Engineer: The target is a K Homology domain-containing protein from Culicoidea, with this sequence: MEVDIVPMPTGPKESASAKEKPVKRSGAETRKVFIPRTRKTALKENWMKIFTPVVEQLSLKIRYNIKQNQVELQTSPATPDALYIQKAADFVRAFALGFEVEDALAMIRLDDLFIESFDVTDVKSLKGDHLSRAIGRVAGKGGRTKFTIENTTKTRIVLQGSKIHVMGSYKYIQHAKRALSHLILGSPASKVYGNLRTAVH

The starting minibinder is: SKQAVEDLFHAYRDDMTEEELIDFIARVEEVLKDEGLTDEEREDLEFLRKSSIIRLAYLERKRLEREGIGGANQ

Here is the predicted structure of the unmutated complex.
Amino acid sequence: MEVDIVPMPTGPKESASAKEKPVKRSGAETRKVFIPRTRKTALKENWMKIFTPVVEQLSLKIRYNIKQNQVELQTSPATPDALYIQKAADFVRAFALGFEVEDALAMIRLDDLFIESFDVTDVKSLKGDHLSRAIGRVAGKGGRTKFTIENTTKTRIVLQGSKIHVMGSYKYIQHAKRALSHLILGSPASKVYGNLRTAVH
Amino acid sequence: SKQAVEDLFHAYRDDMTEEELIDFIARVEEVLKDEGLTDEEREDLEFLRKSSIIRLAYLERKRLEREGIGGANQ
């Protein structure tokens, strides 16, 4: 897949019923966000919390396509701003990456939030026990290190295996990535925290 | 059966009326009684049922807001 979200005519062309938009309009937009299998149960459990802001706040159409494992978003005549579909797509993508719904909702409420992703091995080539130890250093005992970085940088961090996703403003994401990189390279957490607090203020 | 499950996946639309959704939910609940469903089919049908119930509740709320709650603030 070349892109995560593709504007496409899937609704009008793909639907034999043509119920979404039998009349093609140049202003109608569609976004599709793939949902990994590991997030499907969470999607089902949180569907109301995802559906409601998309339809109520953003005035978009939303459905889940079971056959394609994707959330499909479409503008409607009631959608006041074409940029709203991108906000909704960013929200759903944040959820798909592993963020809690409550954290992902920030993508709708705030304008300057981004997500950057990297792998622990992008910082240092690690295998086996060394990789496991680096992952453990990032999380910290009881998740405490991750939470400390999140709070200090006003970010949210998802750690899935060696994959790391960071959501926040661009500047704070860079601070969080630097702190995480130092932990992966072996710096003591207390030193990382001290340097981080100095850097963010 | 597999045909019944496939028929339900193709019948679902995001422009269904309240009446269509009520009927659709009943159809999904009937197919869910089939003990021959795979775990994946059951999970997918349960999601389809839940999403349909949520959409139905949304449509009912929107209709009530249009019809009888023109000045209500709650």
């Amino acid at each position: 897949m070349e892109v995560d979200i593709v504007p496409m005519p899937t609704g009008p062309k793909e639907s034999a019923s043509a119920k979404e938009k039998p009349v093609k309009r140049s202003g109608a937009e569609t976004r599709k966000v793939f949902i990994p299998r590991t997030r499907k149960t969470a999607l089902k459990e949180n569907w109301m919390k995802i559906f409601t802001p998309v339809v109520e706040q953003l005035s978009l159409k939303i459905r889940y396509n079971i056959k394609q494992n994707q959330v499909e978003l479409q503008t409607s005549p009631a959608t006041p701003d074409a940029l709203y579909i991108q906000k909704a797509a960013d929200f759903v993508r944040a959820f798909a990456l592993g963020f809690e719904v409550e954290d992902a909702l920030a993508m709708i409420r705030l304008d300057d939030l981004f997500i950057e992703s990297f792998d622990v091995t992008d910082v240092k080539s690690l295998k086996g026990d060394h990789l496991s130890r680096a992952i453990g250093r990032v999380a910290g005992k009881g998740g405490r290190t991750k939470f400390t970085i999140e709070n200090t940088t006003k970010t949210r961090i998802v750690l899935q295996g060696s994959k790391i996703h960071v959501m926040g403003s661009y500047k704070y994401i860079q601070h969080a990535k630097r702190a995480l990189s130092h932990l992966i390279l072996g710096s003591p957490a207390s030193k990382v925290y001290g340097n981080l607090r100095t850097a963010v203020h | 059966s597999k045909q019944a499950v496939e028929d339900l996946f193709h019948a679902y639309r995001d422009d269904m009326t309240e009446e269509e959704l009520i009927d659709f939910i009943a159809r999904v609940e009937e197919v869910l009684k089939d003990e021959g469903l795979t775990d994946e089919e059951r999970e997918d049908l349960e999601f389809l049922r839940k999403s349909s119930i949520i959409r139905l509740a949304y449509l009912e709320r929107k209709r009530l807001e249009r019809e009888g709650i023109g000045g209500a603030n709650q």

Analyst: None of these binders has been made or assayed, so every structure and binding effect is a prediction.

Engineer: The first candidate is D15->Y. What does it do?

Analyst: The binder's D15 sits in a loop and has no lasting contact with the target. With tyrosine there, computed binding goes up, and this candidate becomes the baseline. Y15 rests against the target's K61 and Q74, probably because a broad ring can cover the carbon stretches of those side chains where a short aspartate cannot.

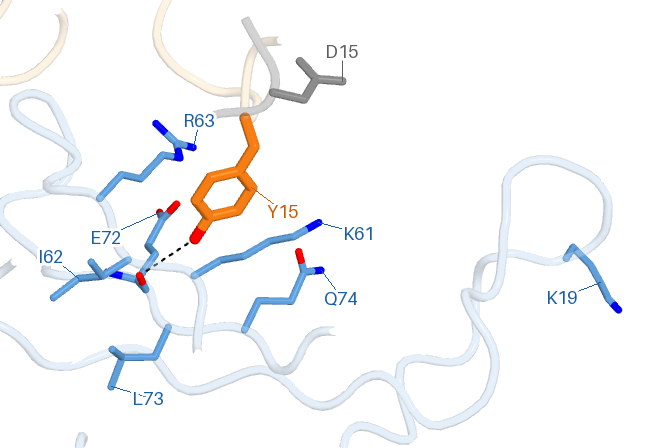
D15->Y, with the old side chain in gray, the new one in orange, and target residues including K61, R63 and Q74 in blue. Each close-up shows one of several predicted models, with close polar atoms joined by dashes; a bond that most other predictions lack is treated as absent in the text.

Engineer: What about E43->S?

Analyst: E43, on the binder's third helix, only grazes the target's T41 and K44. Computed binding is essentially unchanged, so the baseline keeps glutamate. Serine forms a hydrogen bond to target K44, which may simply trade one modest polar interaction for another.

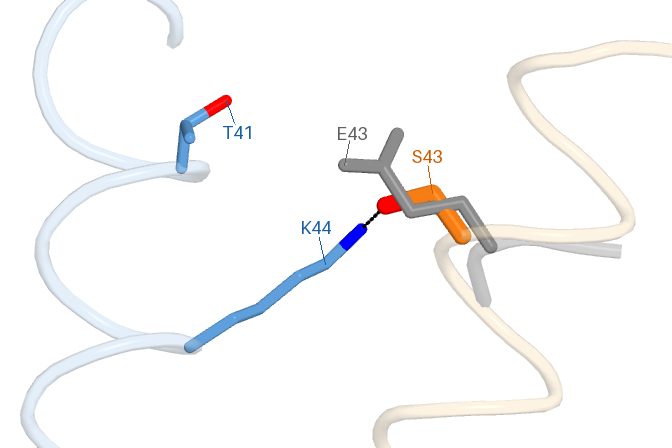
E43->S beside target residues T41 and K44.

Engineer: And D44->V/F47->Q/L48->V/S51->V, all on that same helix?

Analyst: Binder D44 forms salt bridges with target K40 and K44 and, like binder L48, leans on target I66. Binder F47 lies against the target's K44, W47 and Y64, while binder S51 brushes that tryptophan. The predicted loss is large, and the candidate cannot be placed reliably on the target. Removing both an acid and an aromatic ring is a plausible cause, though no single substitution can be blamed.

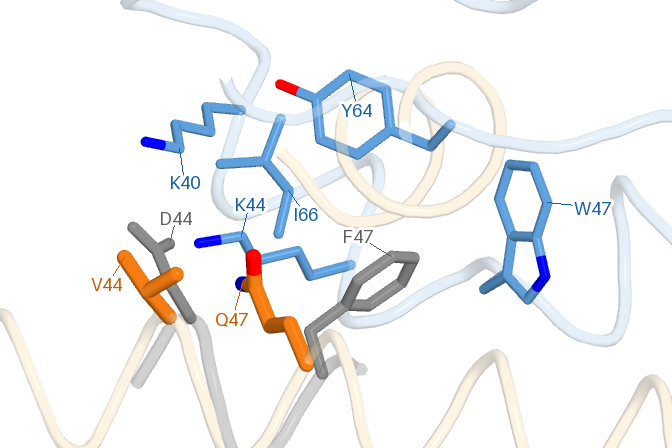
D44->V and F47->Q laid onto the baseline pose, with target K40, K44, W47, Y64 and I66.

Engineer: How does F9->I/Y12->F/Y15->D/R55->L compare?

Analyst: F9, on the binder's first helix, touches target I66 and K67. In the binder's loop, Y12 hydrogen-bonds through its backbone to target R63, and Y15 covers target K61 and Q74. Binder R55, on the third helix, meets target F51. The candidate roughly ties in silico, and the baseline stands. I9 and L55 keep the same partners and F12 lies against target R63, while D15 gives up the tyrosine's contacts. Since tyrosine beats aspartate on its own, the other substitutions may together offset that reversal.

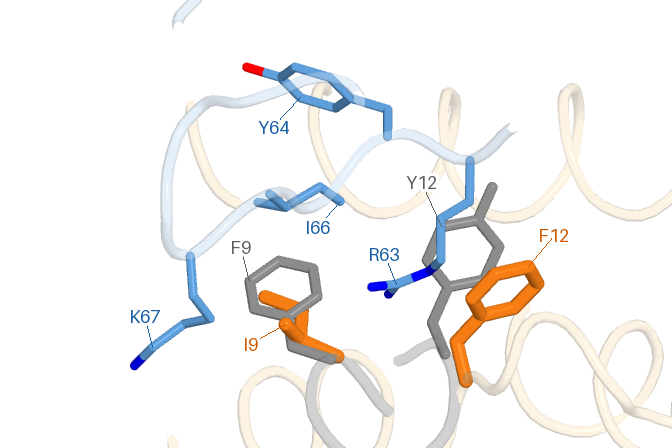
F9->I and Y12->F near target R63, Y64, I66 and K67.

Engineer: What happens with F47->H alone?

Analyst: This replaces the binder ring nestled among target K44, W47 and Y64. Computed binding goes down sharply, and no dependable binding arrangement emerges. Histidine is aromatic too, but smaller and more polar, which suggests that this patch needs a properly hydrophobic ring.

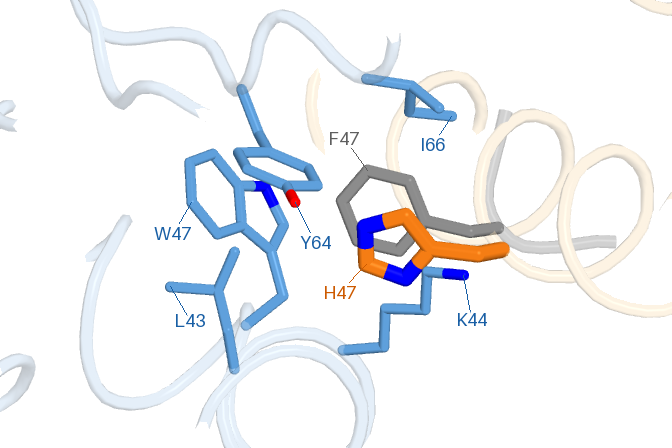
F47->H superimposed on the baseline pose, among target L43, K44, W47, Y64 and I66.

Engineer: Next is H10->R/D14->Y/E40->D/F47->Q.

Analyst: Binder H10, on the first helix, and D14, in the loop, make only glancing contact with target K67 and R63, respectively. On the third helix, E40 pairs with target K40, and F47 occupies the patch around target W47. The candidate underperforms badly in silico, leaving its position on the target uncertain. Losing F47 could be enough, judging by the histidine result, but the substitutions are not separated here.

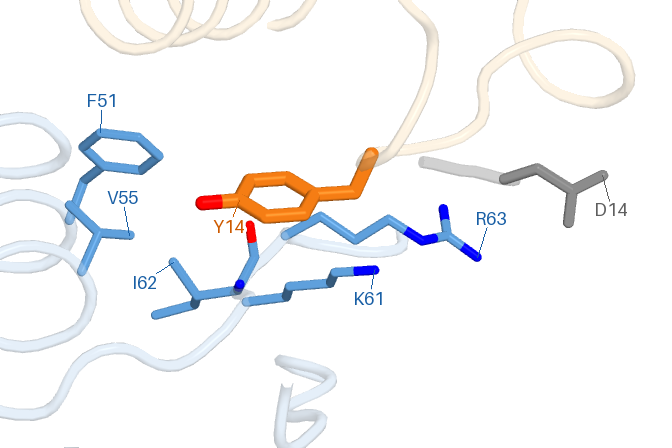
D14->Y laid onto the baseline pose, with target F51, V55, K61, I62 and R63.

Engineer: Back in the loop, what does Y15->K do?

Analyst: It removes the binder tyrosine that lies on target K61 and Q74. The result is a large predicted loss, with no trustworthy pose to inspect. Lost packing seems an incomplete explanation, because aspartate also lacks those contacts and is better tolerated. Lysine probably adds repulsion from the target's positively charged K61 and R63.

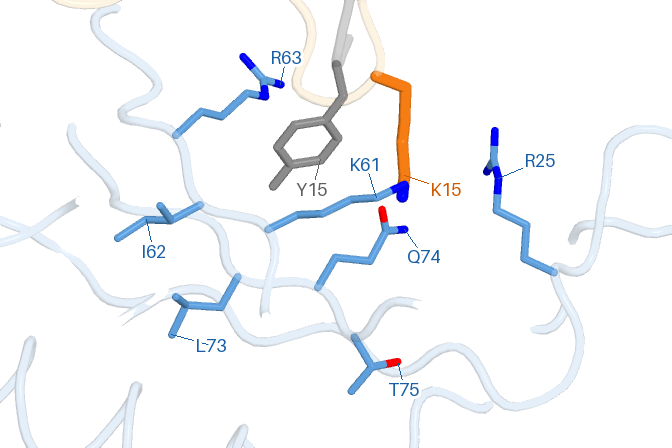
Y15->K overlaid on the baseline pose, near target K61, R63, Q74 and T75.

Engineer: How about R13->F/D14->E/F47->I/L48->F?

Analyst: The binder's loop residues R13 and D14 skim target R63. Its F47 sits against target K44, W47 and Y64, and its L48 against target I66. Computed binding goes down steeply, and the complex is too uncertain to assign contacts. Isoleucine is hydrophobic but branched, so it may be a poor substitute for a flat ring, although the other substitutions could also contribute.

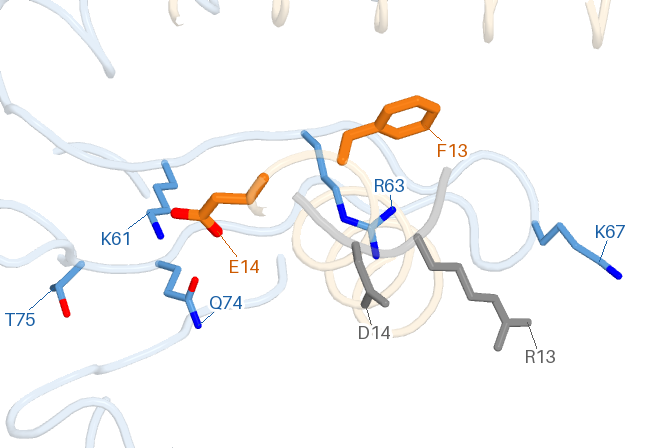
R13->F and D14->E placed on the baseline pose, with target K61, R63, K67, Q74 and T75.

Engineer: And E43->L?

Analyst: Binder E43 has just its light contact with target T41 and K44. Leucine underperforms by a wide margin in silico. It still grazes target K44, so the contacts do not explain the size of the drop. With glutamate and serine about equal, the position may need a polar group beside that lysine.

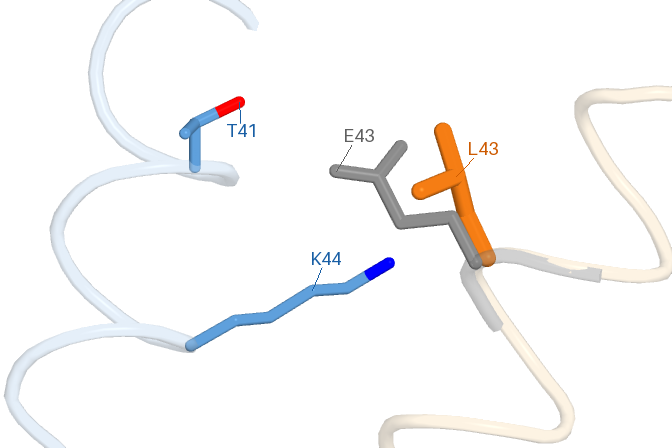
E43->L next to target T41 and K44.

Engineer: What comes of F9->M/R13->D/K50->Y/R61->M?

Analyst: Binder F9 rests on target I66 and K67, and binder R13 brushes target R63. On the third helix, K50 hydrogen-bonds to the backbone of target K44, and R61 forms a salt bridge with target E56. Together the substitutions bring a heavy predicted loss. M9 and D13 keep similar contacts, Y50 lies on target W47, and M61 scarcely reaches target E56. Binder H10 and Y12 also gain packing on target K67 and R63, respectively. The added packing may fail to repay the lost hydrogen bond and salt bridge.

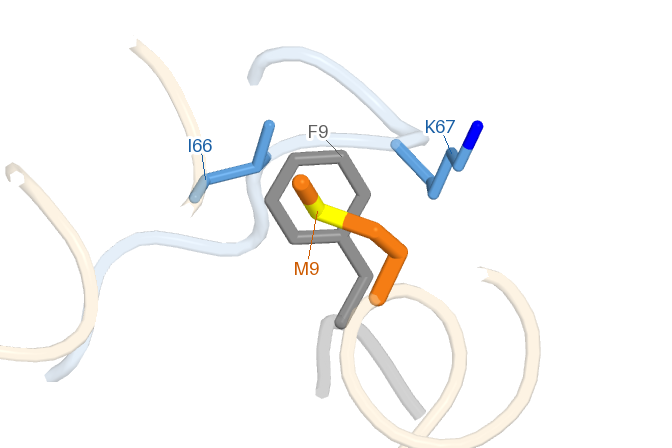
F9->M alongside target I66 and K67.

Engineer: What does D14->I change?

Analyst: The binder's D14 makes only faint contact with target R63. Isoleucine gives a predicted gain and joins Y15 in the baseline. I14 settles against K61, I62, R63 and E72 on the target's strands, and binder Y12 now packs against R63 too. Although that surface carries charges, its long side chains have nonpolar stems, which likely suit a hydrophobic partner.

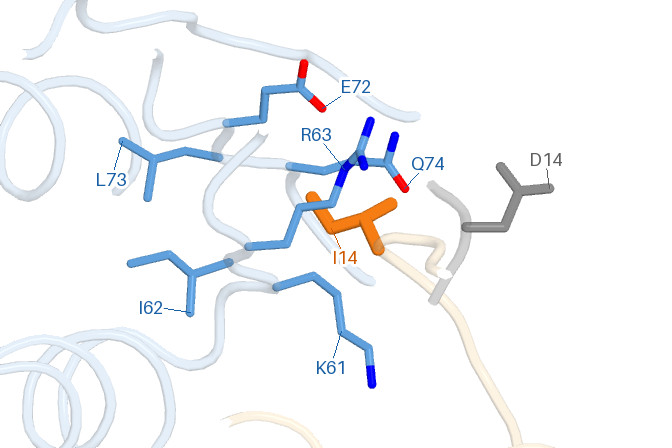
D14->I, with the previous binder laid onto the new pose, near target K61, I62, R63 and E72.

Engineer: And Y12->W in the same loop?

Analyst: Binder Y12 has both packing and a backbone hydrogen bond with target R63. Computed binding goes down a long way. Tryptophan retains both interactions, and binder F47 even adds contact with target I66, so the contacts offer no explanation. The bulkier ring might be hard for the loop to accommodate.

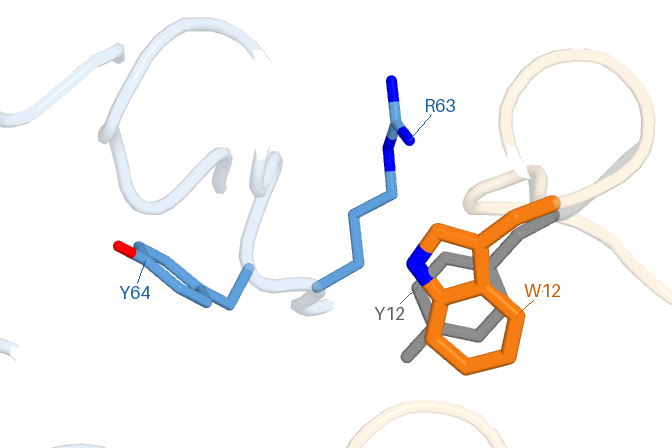
Y12->W beside target R63 and Y64.

Engineer: How does F9->P/I14->K/F47->V/I54->E fare?

Analyst: All are hydrophobic binder residues. F9 meets target I66 and K67, I14 the target's strands, and F47 the patch around target W47, while I54, on the third helix, meets target M48 and F51. The candidate underperforms severely in silico and has no credible docked arrangement. Proline can disrupt a helix, valine is much smaller than phenylalanine, and new charges are costly to bury, so any of these could be responsible.

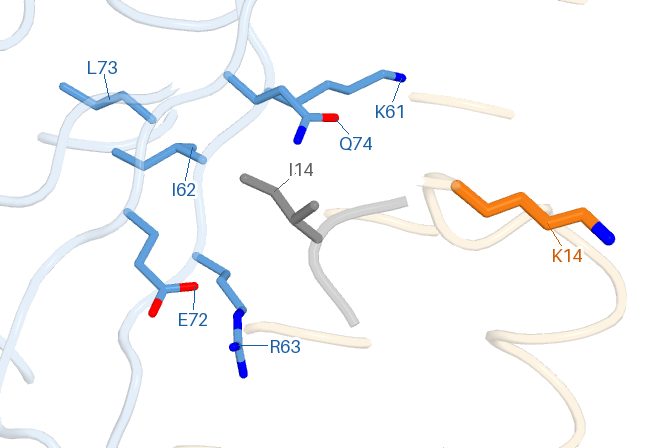
I14->K laid onto the baseline pose, with target K61, I62, R63, E72, L73 and Q74.

Engineer: What about H10->E/E43->S/S51->A/I53->R?

Analyst: In the current baseline, binder H10 and the third helix's I53 have no stable target contact. Binder E43 grazes target K44, and binder S51 rests on target W47. This candidate outperforms the baseline in silico and replaces it, with all its substitutions carried forward. E10 lightly touches target K67, S43 hydrogen-bonds to target K44, A51 stays on the tryptophan, and R53 finds no steady partner. Glutamate may complement the nearby lysine, and alanine favors a helix, but neither is isolated. E43->S alone makes little difference in the earlier baseline, so the credit belongs to the set.

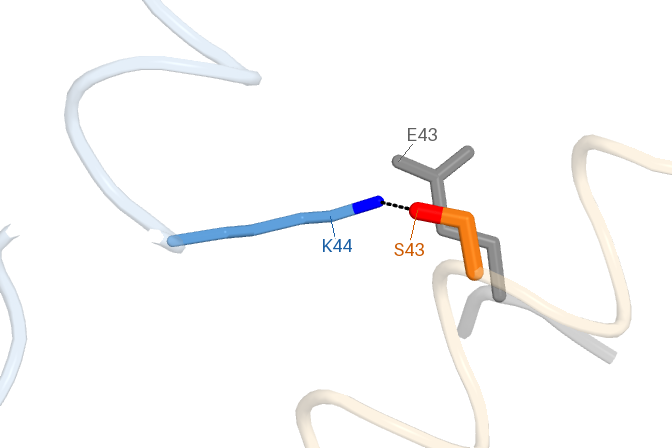
E43->S with target K44.

Engineer: And D44->F?

Analyst: Binder D44 bridges to the target's K40 and K44 and touches its I66. The predicted loss is large, and the binder's placement becomes unreliable. Phenylalanine cannot pair with the lysines' charges and needs more room, so a compact acid appears to suit this spot.

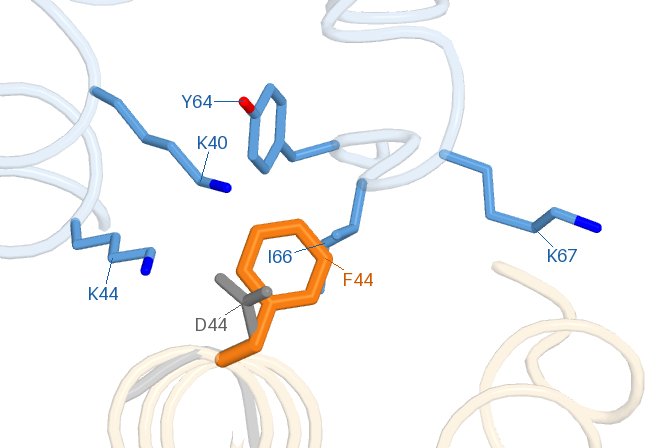
D44->F set onto the baseline pose, among target K40, K44, Y64, I66 and K67.

Engineer: What does Y12->R do?

Analyst: Binder Y12 still lies against target R63 and hydrogen-bonds to it through the backbone. Computed binding goes down, a milder setback than with tryptophan, and the baseline keeps tyrosine. R12 holds no lasting target contact. Binder I14 also loses its packing on target I62 and Q74, and binder Y15 its hydrogen bond to the backbone of target T75. Repulsion between the arginines may be shifting the whole loop.

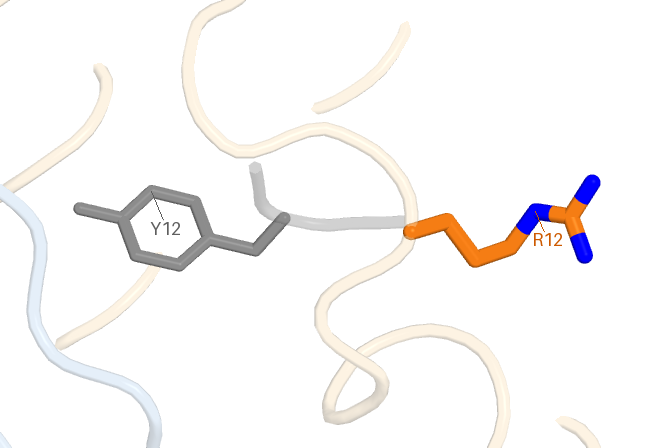
Y12->R, with the previous binder laid onto the new pose.

Engineer: Which candidate ranks highest overall?

Analyst: The one carrying H10->E/D14->I/D15->Y/E43->S/S51->A/I53->R, which has a confidently modelled interface and a large predicted gain over the start. Its sequence is: SKQAVEDLFEAYRIYMTEEELIDFIARVEEVLKDEGLTDEERSDLEFLRKASRIRLAYLERKRLEREGIGGANQ

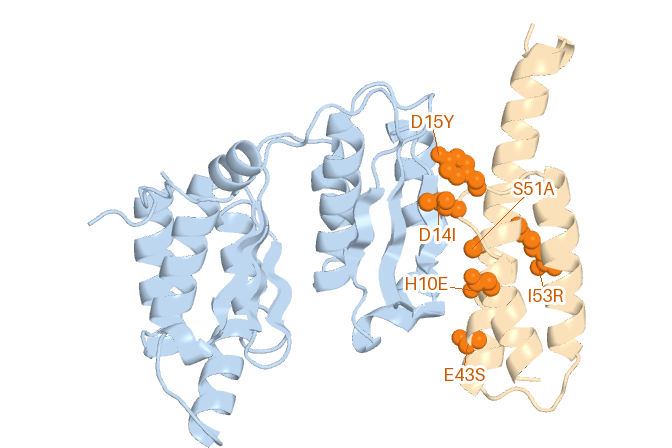
The whole final complex, with the target in pale blue, the binder in pale orange, and side chains that differ from the start as orange spheres.

Engineer: So what does this target want from a binder?

Analyst: On the binder's third helix, the predictions favor phenylalanine at 47 against target W47 and Y64, an acid at 44 for target K40 and K44, and a polar residue at 43. In the loop, they favor isoleucine at 14 and tyrosine at 15 to cover the target's strands, with tyrosine at 12 beside target R63. Phenylalanine at 12 may also serve, though it appears only in combination.

Other contacts are present without being varied singly. Binder F9 and L48 cover target I66, a small residue at 51 meets target W47, and binder I54, R55 and Y58 gather around target F51. Binder E6, E40 and R61 pair with target K67, K40 and E56, respectively, while binder K50 hydrogen-bonds to the target's backbone.

The predictions disfavor replacing the binder's F47, putting leucine at 43 or phenylalanine at 44, enlarging 12 to tryptophan, or bringing a positive charge at 12 or 15 toward the target's K61 and R63.